Designing a minibinder against steroid receptor RNA activator 1

The target is steroid receptor RNA activator 1 from the Komodo dragon, Varanus komodoensis: AGPPPLPAHTASWPSRRPGASPGADVAEPLGPDAEEACEAEDVLSTLGATLEACRGRAQKQVCDEISKRLAMLQQMWVQGNLSAPVRRGMGILTQELEAQRWESADEIHRSLMVDHVAEVSQWMVGIKRLIAEAKDLHAGDLPAEDPGQQ

The starting binder has 69 residues: MSRRRRRRRRRLLRRIARIVLIIFDVLEDYVRRRIRRGGGNPRLIRLLEELEKLEEKVINILVRLLRAA

Here is the predicted structure of the unmutated complex.
Amino acid sequence: AGPPPLPAHTASWPSRRPGASPGADVAEPLGPDAEEACEAEDVLSTLGATLEACRGRAQKQVCDEISKRLAMLQQMWVQGNLSAPVRRGMGILTQELEAQRWESADEIHRSLMVDHVAEVSQWMVGIKRLIAEAKDLHAGDLPAEDPGQQ
Amino acid sequence: MSRRRRRRRRRLLRRIARIVLIIFDVLEDYVRRRIRRGGGNPRLIRLLEELEKLEEKVINILVRLLRAA
């Protein structure tokens, strides 16, 4: 894998990762807020990379709408307005996106919607659309093995 | 209204919400496949946008109903 290019410089996202200090001098006790920020950065980075991959094919209007919904997610995450189950669910959802398991990601999106609708509904529609666009992007790349041709 | 009836109503509403979400998923997937096969027909693209807007409105109604239950 290539080195992570300085994603902190792409920072319309509120993430700064302190670099590793040579000499292991300071282990700042970051506490729960720093752990939540690391979770948010991982999730938002995957969603953003997925969106950027879609921009070459998806309509501009679609990508702009998804971007607005991701900004809503980011805002709620930074404000501490997402419960632990929702944050964990989004972590799993983005792992499924990275693995290109689109149906599994959709199942997680629906579970979060049903179980946490008040918390997620404003931005989850963007996640749903992003999954659909990523699925369409990859549908022509390889012969898909459809497990249920029935 | 008894507590058992309220729990049953809330469970029913959650089940309805799941079915509604699945229906929208199926319809939107069908329309997206038609858009892909048809080379980006603008009428189908607008239809998809309207389905997504309707879905958002329905979800907001379900949120209010679930909070009231």
């Amino acid at each position: 894998a290539g080195p992570p290019p300085l994603p902190a410089h792409t920072a319309s996202w509120p993430s700064r990762r302190p670099g590793a200090s040579p000499g292991a001098d300071v282990a700042e006790p970051l506490g729960p807020d720093a752990e939540e920020a690391c979770e948010a950065e991982d999730v938002l980075s995957t969603l953003g990379a997925t969106l950027e991959a879609c921009r070459g094919r998806a309509q501009k209007q679609v990508c702009d709408e998804i971007s607005k919904r991701l900004a809503m997610l980011q805002q709620m995450w930074v404000q501490g307005n997402l419960s632990a189950p929702v944050r964990r669910g989004m972590g799993i959802l983005t792992q499924e996106l990275e693995a290109q398991r689109w149906e599994s990601a959709d199942e997680i999106h629906r579970s979060l919607m049903v179980d946490h609708v008040a918390e997620v509904s404003q931005w989850m529609v963007g996640i749903k659309r992003l999954i659909a666009e990523a699925k369409d992007l990859h549908a022509g790349d390889l012969p898909a093995e459809d497990p249920g041709q029935q | 209204m008894s507590r058992r009836r309220r729990r049953r109503r809330r469970r029913l509403l959650r089940r309805i919400a799941r079915i509604v979400l699945i229906i929208f998923d199926v319809l939107e997937d069908y329309v997206r496949r038609r858009i892909r096969r048809g080379g980006g027909n603008p009428r189908l693209i607008r239809l998809l946008e309207e389905l997504e807007k309707l879905e958002e409105k329905v979800i907001n109604i379900l949120v209010r109903l679930l909070r009231a239950a």

The binder's two helices lie against a largely helical site. On the target, Met113 and Val117 offer a nonpolar patch, while Arg110, Asp115, Lys128, Arg129 and Asp136 form salt bridges with the starting binder. Nothing here has been made or tested; all structures and binding effects are computed. Each step mutates the best design so far and is compared with it.

Does the binder hold on to the target more tightly with alanine in place of Leu48? Seemingly not; its predicted grip stays similar. Leu48, in the second helix, rests against the target's Arg129, and the shorter alanine loses that contact. It appears to be worth little, and the starting design stays.

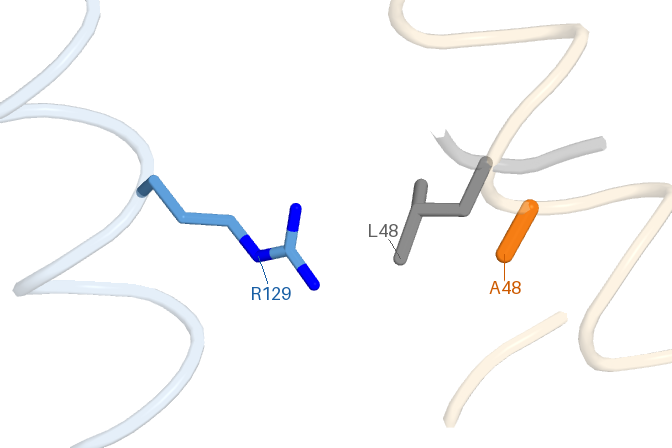
Alanine in place of Leu48 near the target's Arg129, with the old side chain gray, the new one orange and target residues blue. The close-ups each come from a single predicted structure, whose polar contacts are dashed; some don't hold up in repeat predictions, and the text doesn't count them.

Does binding get worse or better with glycine in place of Asp25 and glutamine in place of Glu52? Far better, the prediction says, and both mutations carry forward. Asp25, in the first helix, gives up its salt bridges to the target's Arg110 and Lys128. In the second helix, Gln52 lies against Arg129 where glutamate paired with its charge.

Elsewhere, the binder's Asp29 gains a salt bridge to Lys135, Arg36 reaches Ala139 and Leu66 meets Val117, while Arg14 loses Asp115. Burying a charge means stripping away its water, so these acids may cost more than they return, or glycine may let the helix settle closer. This step cannot divide the credit.

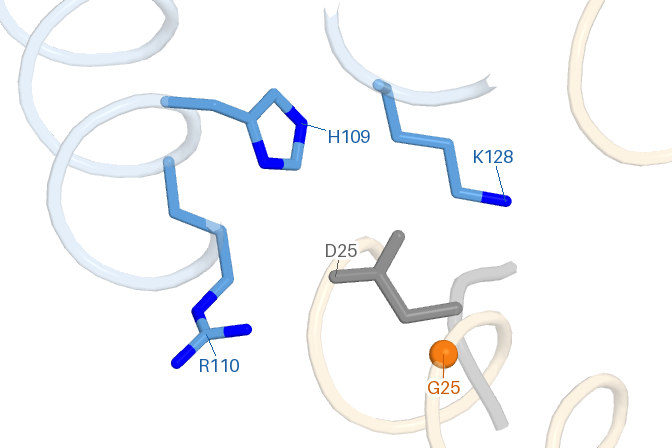
Glycine in place of Asp25, with the target's His109, Arg110 and Lys128.

What does alanine in place of Gln52 do to binding? Nothing notable is predicted. Alanine only grazes the target's Arg129, so glutamine's fuller contact seems dispensable. The best design so far keeps Gln52.

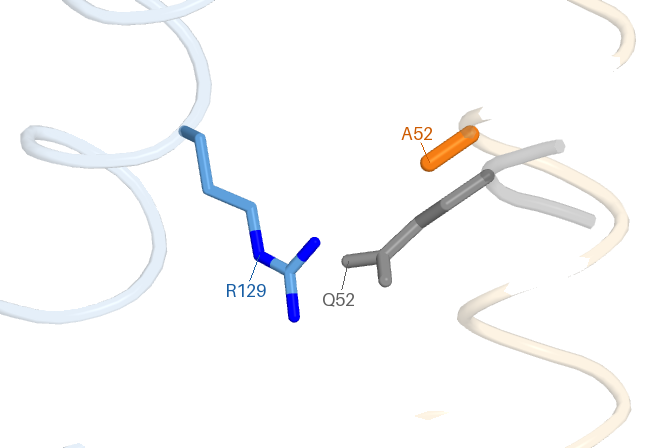
Alanine in place of Gln52, with the target's Arg129.

Is the grip tighter with glutamine in place of Glu28 and alanine in place of Glu50? Seemingly not; it is predicted to loosen, and neither mutation is kept. The first helix's salt bridge from Glu28 to the target's Lys128 becomes a hydrogen bond. The binder's Arg32 also loses its bridge to Asp136, though Glu55 settles against Lys128. Position 50 has no lasting target contact either way, making the lost charge at 28 the likelier cause.

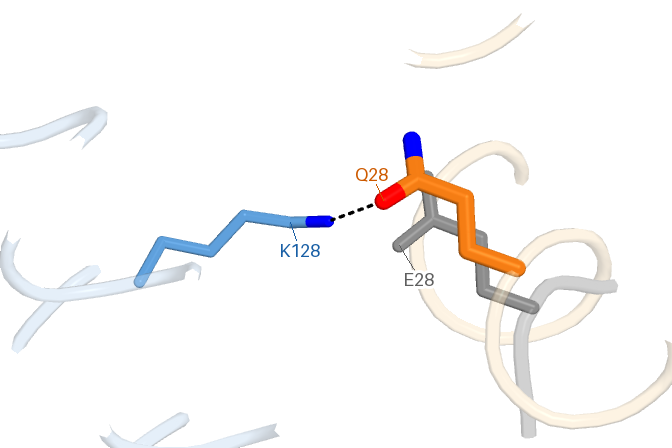
Glutamine in place of Glu28, with the target's Lys128.

Is binding worse or better with valine in place of Leu51 and methionine in place of Leu65? Most likely neither, by prediction. These second-helix positions make no stable contact with the target before or after, and both remain nonpolar. The leucines stay.

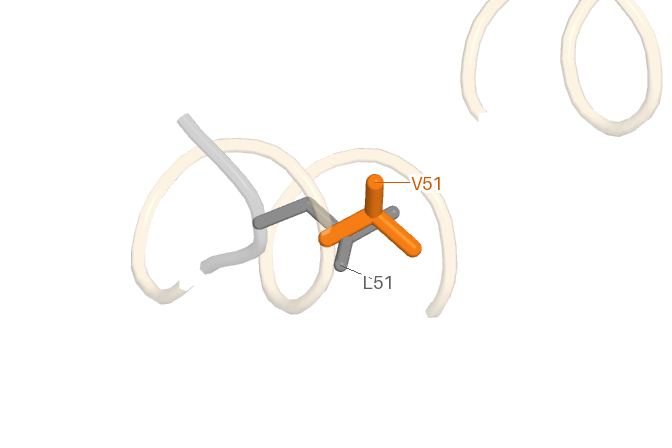
Valine in place of Leu51, with no target residue close enough to show.

What do serine in place of Asn41 and alanine in place of Glu50 do to binding? Predicted binding holds steady, and neither is adopted. Position 41, in the binder's loop, and position 50 both stay off the target. Elsewhere, Glu55 gains contact with the target's Lys128 and Gln52 leaves Arg129. That Ala50 is tolerated here points further to Gln28 as the cause of the earlier loss.

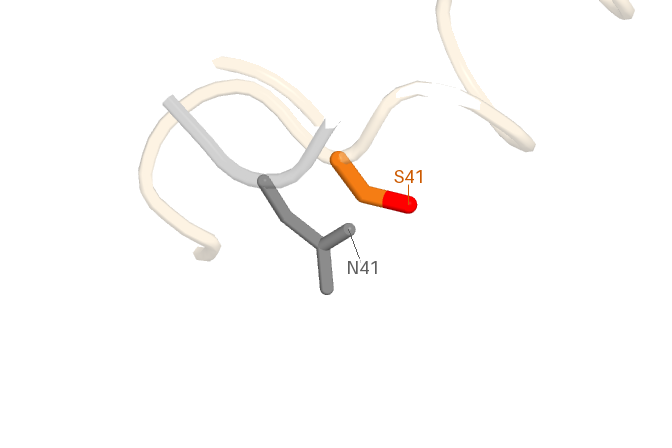
Serine in place of Asn41, with no target residue near enough to draw.

Does the binder hold on more tightly with glutamine in place of Arg14 and tryptophan in place of Leu21? Seemingly not; its modelled grip loosens greatly, and both are dropped. In the first helix, Gln14 loses arginine's contact with the target's Val114. Leu21 sits against Arg110 and Met113, whereas tryptophan hydrogen-bonds to His109 and spreads across it, Met113, Met124, Val125 and Lys128.

The binder's Arg67 gains a hydrogen bond to the backbone of Ala118, but Arg18 loses its bond to Ser111, and Val63 and Leu66 leave Val117. The large ring may pry other parts of the interface apart, though the mutation at 14 could share the blame.

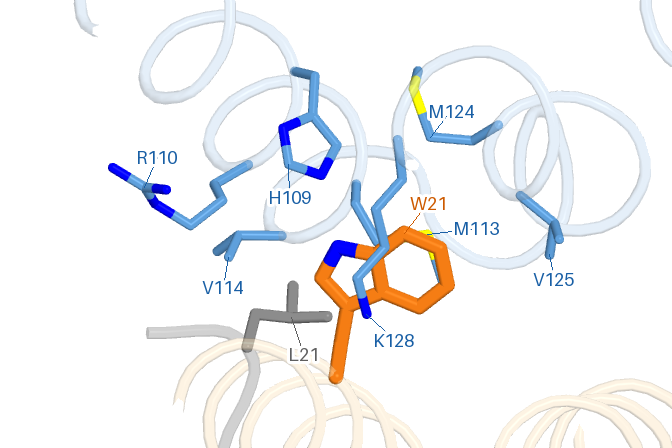
Tryptophan in place of Leu21, among the target's His109, Arg110, Met113, Val114, Met124, Val125 and Lys128.

Does tyrosine in place of Arg36 make binding worse or better? Far worse, according to the prediction, so arginine stays. Late in the first helix, Arg36 forms a salt bridge with the target's Asp136 and touches Ala139. Tyrosine instead leans on Glu133 and hydrogen-bonds to it, and the binder shifts on the target. The rigid, uncharged ring may favor a poorer placement.

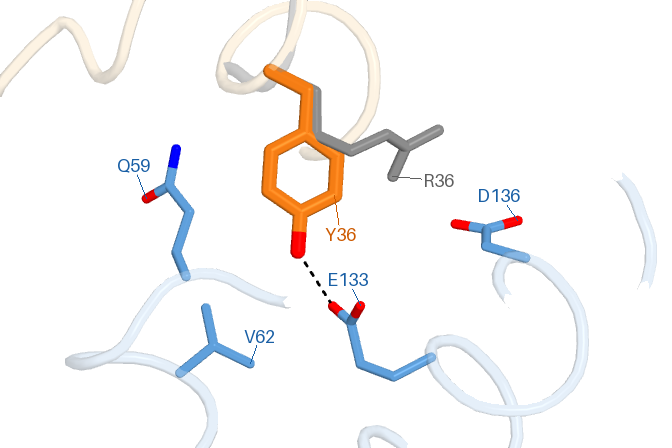
Tyrosine in place of Arg36, with the old binder laid onto the new pose beside the target's Gln59, Val62, Glu133 and Asp136.

What do asparagine in place of Gln52 and glutamate in place of Arg64 do to binding? Nothing notable in the prediction, and neither is kept. Asn52 trades contact with the target's Arg129 for a hydrogen bond to Lys128, again suggesting a tolerant position. Position 64, in the second helix, has no lasting target contact with either charge.

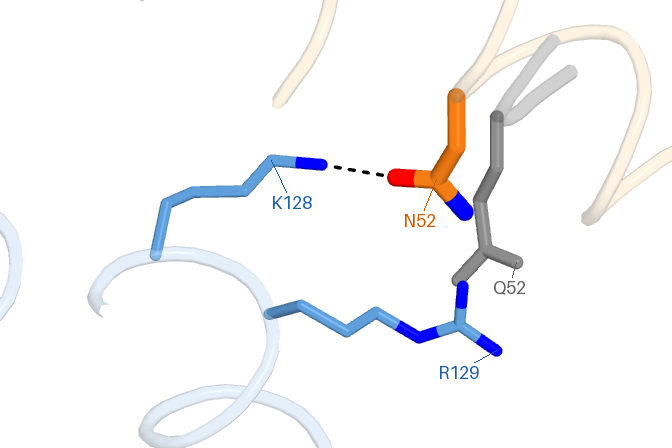
Asparagine in place of Gln52, with the target's Lys128 and Arg129.

Does arginine in place of Glu28 give a tighter hold? Seemingly not; the predicted hold is much looser, and glutamate stays. Arginine cannot pair with the target's positive Lys128 and rests on Ala132 instead. The binder's Arg32 loses Ala132, Gln52 loses Arg129, and Asp29 comes near the like-charged Glu103, although Glu55 gains contact with Lys128. Taken with the glutamine result, this suggests that position 28 suits an acid.

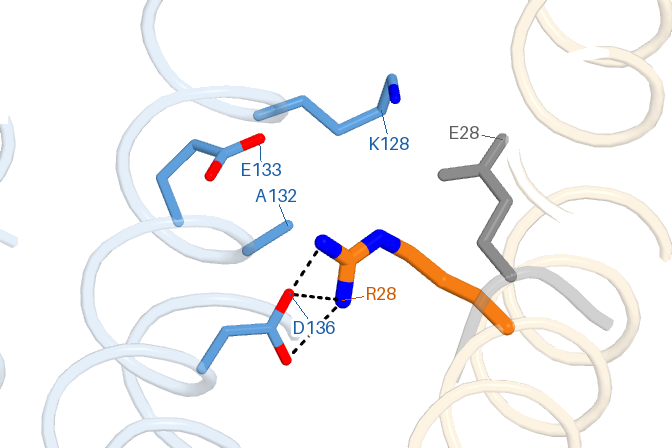
Arginine in place of Glu28, with the target's Lys128, Ala132, Glu133 and Asp136.

Does binding get worse or better with leucine in place of Ala17? Better, by prediction, and the mutation joins the best design so far. Alanine, in the first helix, scarcely reaches the target's Val114, while leucine nestles against Met113, Val114 and Val117. The binder's Glu55 also gains contact with Lys128. Covering the nonpolar patch from water plausibly outweighs what is lost: Arg18's hydrogen bond to Ser111, Ile22's packing against Arg110 and Leu66's against Val117.

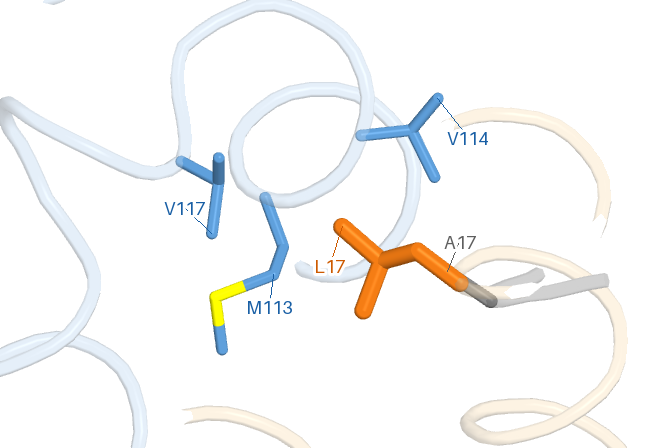
Leucine in place of Ala17, with the target's Met113, Val114 and Val117.

What does serine in place of Asn41 do on its own? Computed binding holds steady. Neither small polar residue engages the target from this loop position, and Asn41 remains.

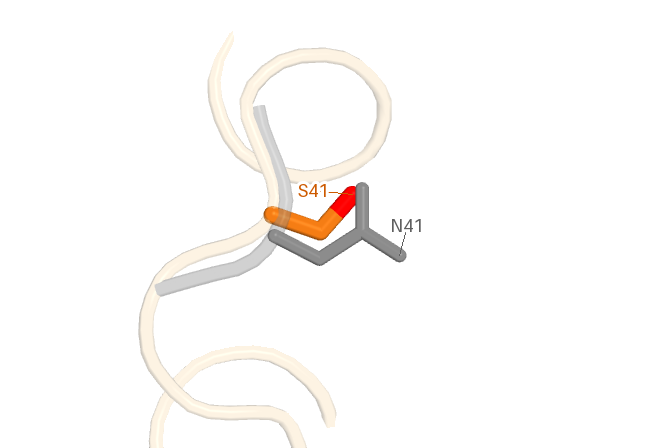
Serine in place of Asn41, with no target residue close enough to appear.

Is the grip tighter with glutamate in place of Arg18 and proline in place of Arg36? Seemingly not; it is predicted to stay similar, and both arginines remain. Position 18, in the first helix, touches the target's Val114 with either charge, but proline gives up Asp136 and Ala139. The binder's Glu28, Asp29 and Arg32 lose their bridges to Lys128, Lys135 and Asp136, respectively. In return, Leu21 gains a backbone hydrogen bond with Lys128, Ile22 meets Arg110 and Arg32 lies against Glu133.

The contacts do not readily explain why so many losses cost so little. Arg36 is apparently replaceable in this combination, so tyrosine's effect may owe more to its ring than to the missing charge.

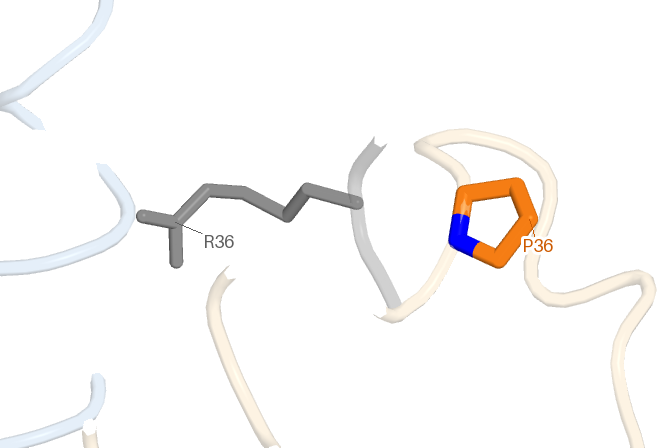
Proline in place of Arg36, with the old binder laid onto the new pose and no target residue near enough to draw.

Is binding worse or better with phenylalanine in place of Leu21 and lysine in place of Arg32? Much worse, the prediction indicates, and neither carries forward. Phenylalanine keeps the target's Arg110 and Met113 and adds His109 and Lys128. Further along the first helix, lysine loses Arg32's salt bridges to Glu133 and Asp136 and only brushes Ala132. The binder shifts: Leu17 leaves Val117 as Leu66 reaches it, and Glu28's bridge to Lys128 breaks. Crowding by the ring, lysine's shorter reach, or both could be responsible.

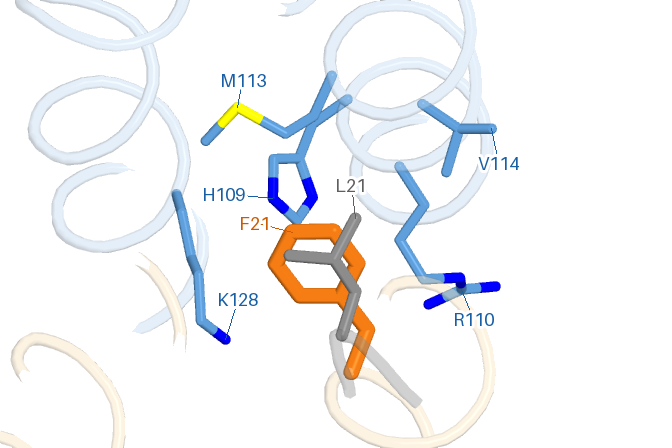
Phenylalanine in place of Leu21, with the target's His109, Arg110, Met113, Val114 and Lys128.

What do serine in place of Leu21 and glutamine in place of Arg36 do to binding? They greatly weaken predicted binding and are discarded. The variant has no reliable placement on the target, so its contacts cannot be read. Small, polar serine would poorly replace leucine against the target's Arg110 and Met113, and glutamine cannot form a salt bridge with Asp136. Since proline is tolerated at 36 in another pairing, position 21 is the stronger suspect, though this is not isolated.

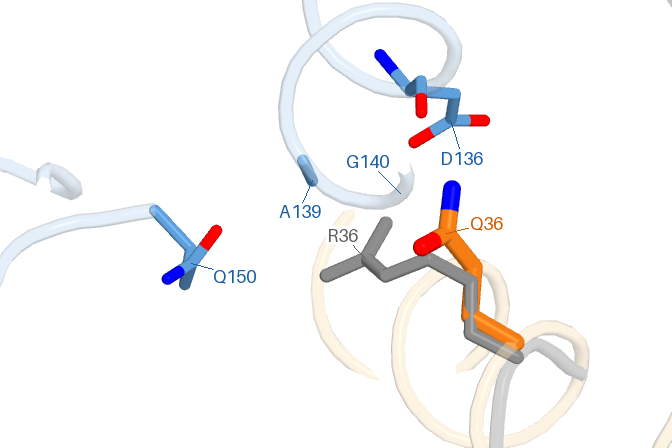
Glutamine in place of Arg36, with the variant laid onto the earlier design's pose near the target's Asp136, Ala139, Gly140 and Gln150.

Does the binder hold on more tightly with alanine in place of Lys57? Seemingly not; its computed grip is much the same. Neither side chain keeps contact with the target from this spot in the second helix, and Lys57 stays.

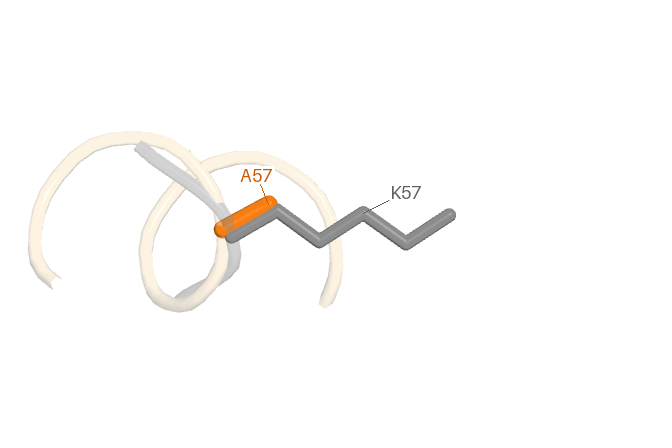
Alanine in place of Lys57, with no target residue close enough to show.

Does aspartate in place of Ile22 make binding worse or better? Most likely neither, going by the prediction, so isoleucine stays. Ile22, in the first helix, now only skims the target's Arg110, while aspartate forms a salt bridge with it. The attraction may merely repay the cost of drawing both charges out of water.

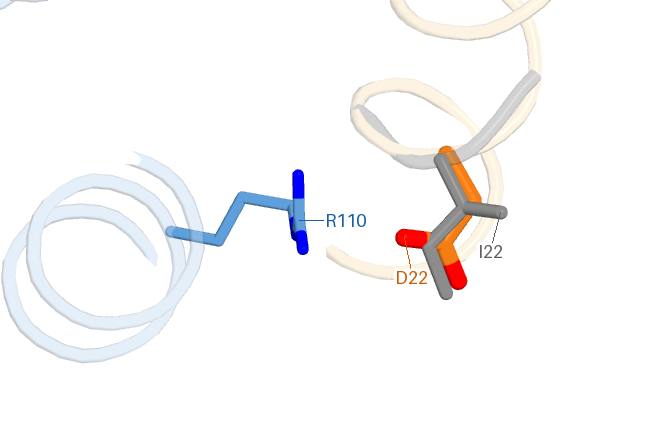
Aspartate in place of Ile22, with the target's Arg110.

Which design comes out best overall? The one carrying Leu17, Gly25 and Gln52, which has a confidently modelled interface and is predicted to bind far better than the start: MSRRRRRRRRRLLRRILRIVLIIFGVLEDYVRRRIRRGGGNPRLIRLLEELQKLEEKVINILVRLLRAA

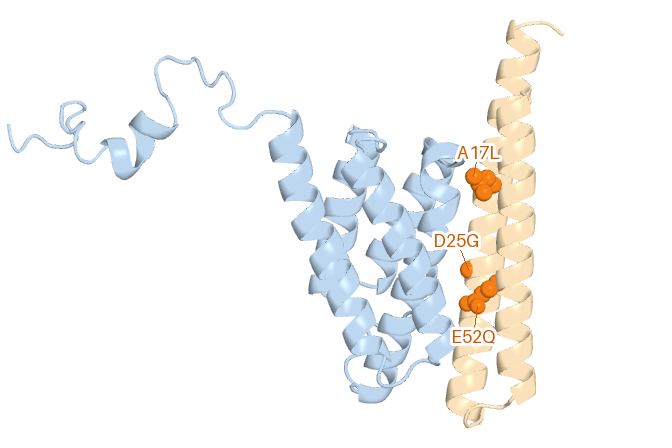
The final complex, with the target pale blue, the binder pale orange and side chains that differ from the start as orange spheres.

What does this target want from a binder? The predictions favor nonpolar side chains over its Met113, Val114 and Val117, supplied by the binder's Leu17, Leu21, Ile59 and Val63. Leucine beats alanine at 17 and looks the safest choice at 21, where aromatic rings and serine all accompany large predicted losses, though always alongside another mutation.

On the charged side, the predictions favor an acid at binder position 28, facing the target's Lys128, and support keeping Arg32 and Arg36 near Asp136. Arginine at 28 and tyrosine at 36 are best avoided. The binder's Asp29, Glu55 and Glu56 also pair with positive target residues, but are never varied. Glycine at 25 with a neutral residue at 52 is favored over the original acids, while the mutations tried away from the interface change little. Extra salt bridges or broader contact do not by themselves bring better predicted binding; the clearest single gain comes from a side chain that fits the nonpolar patch.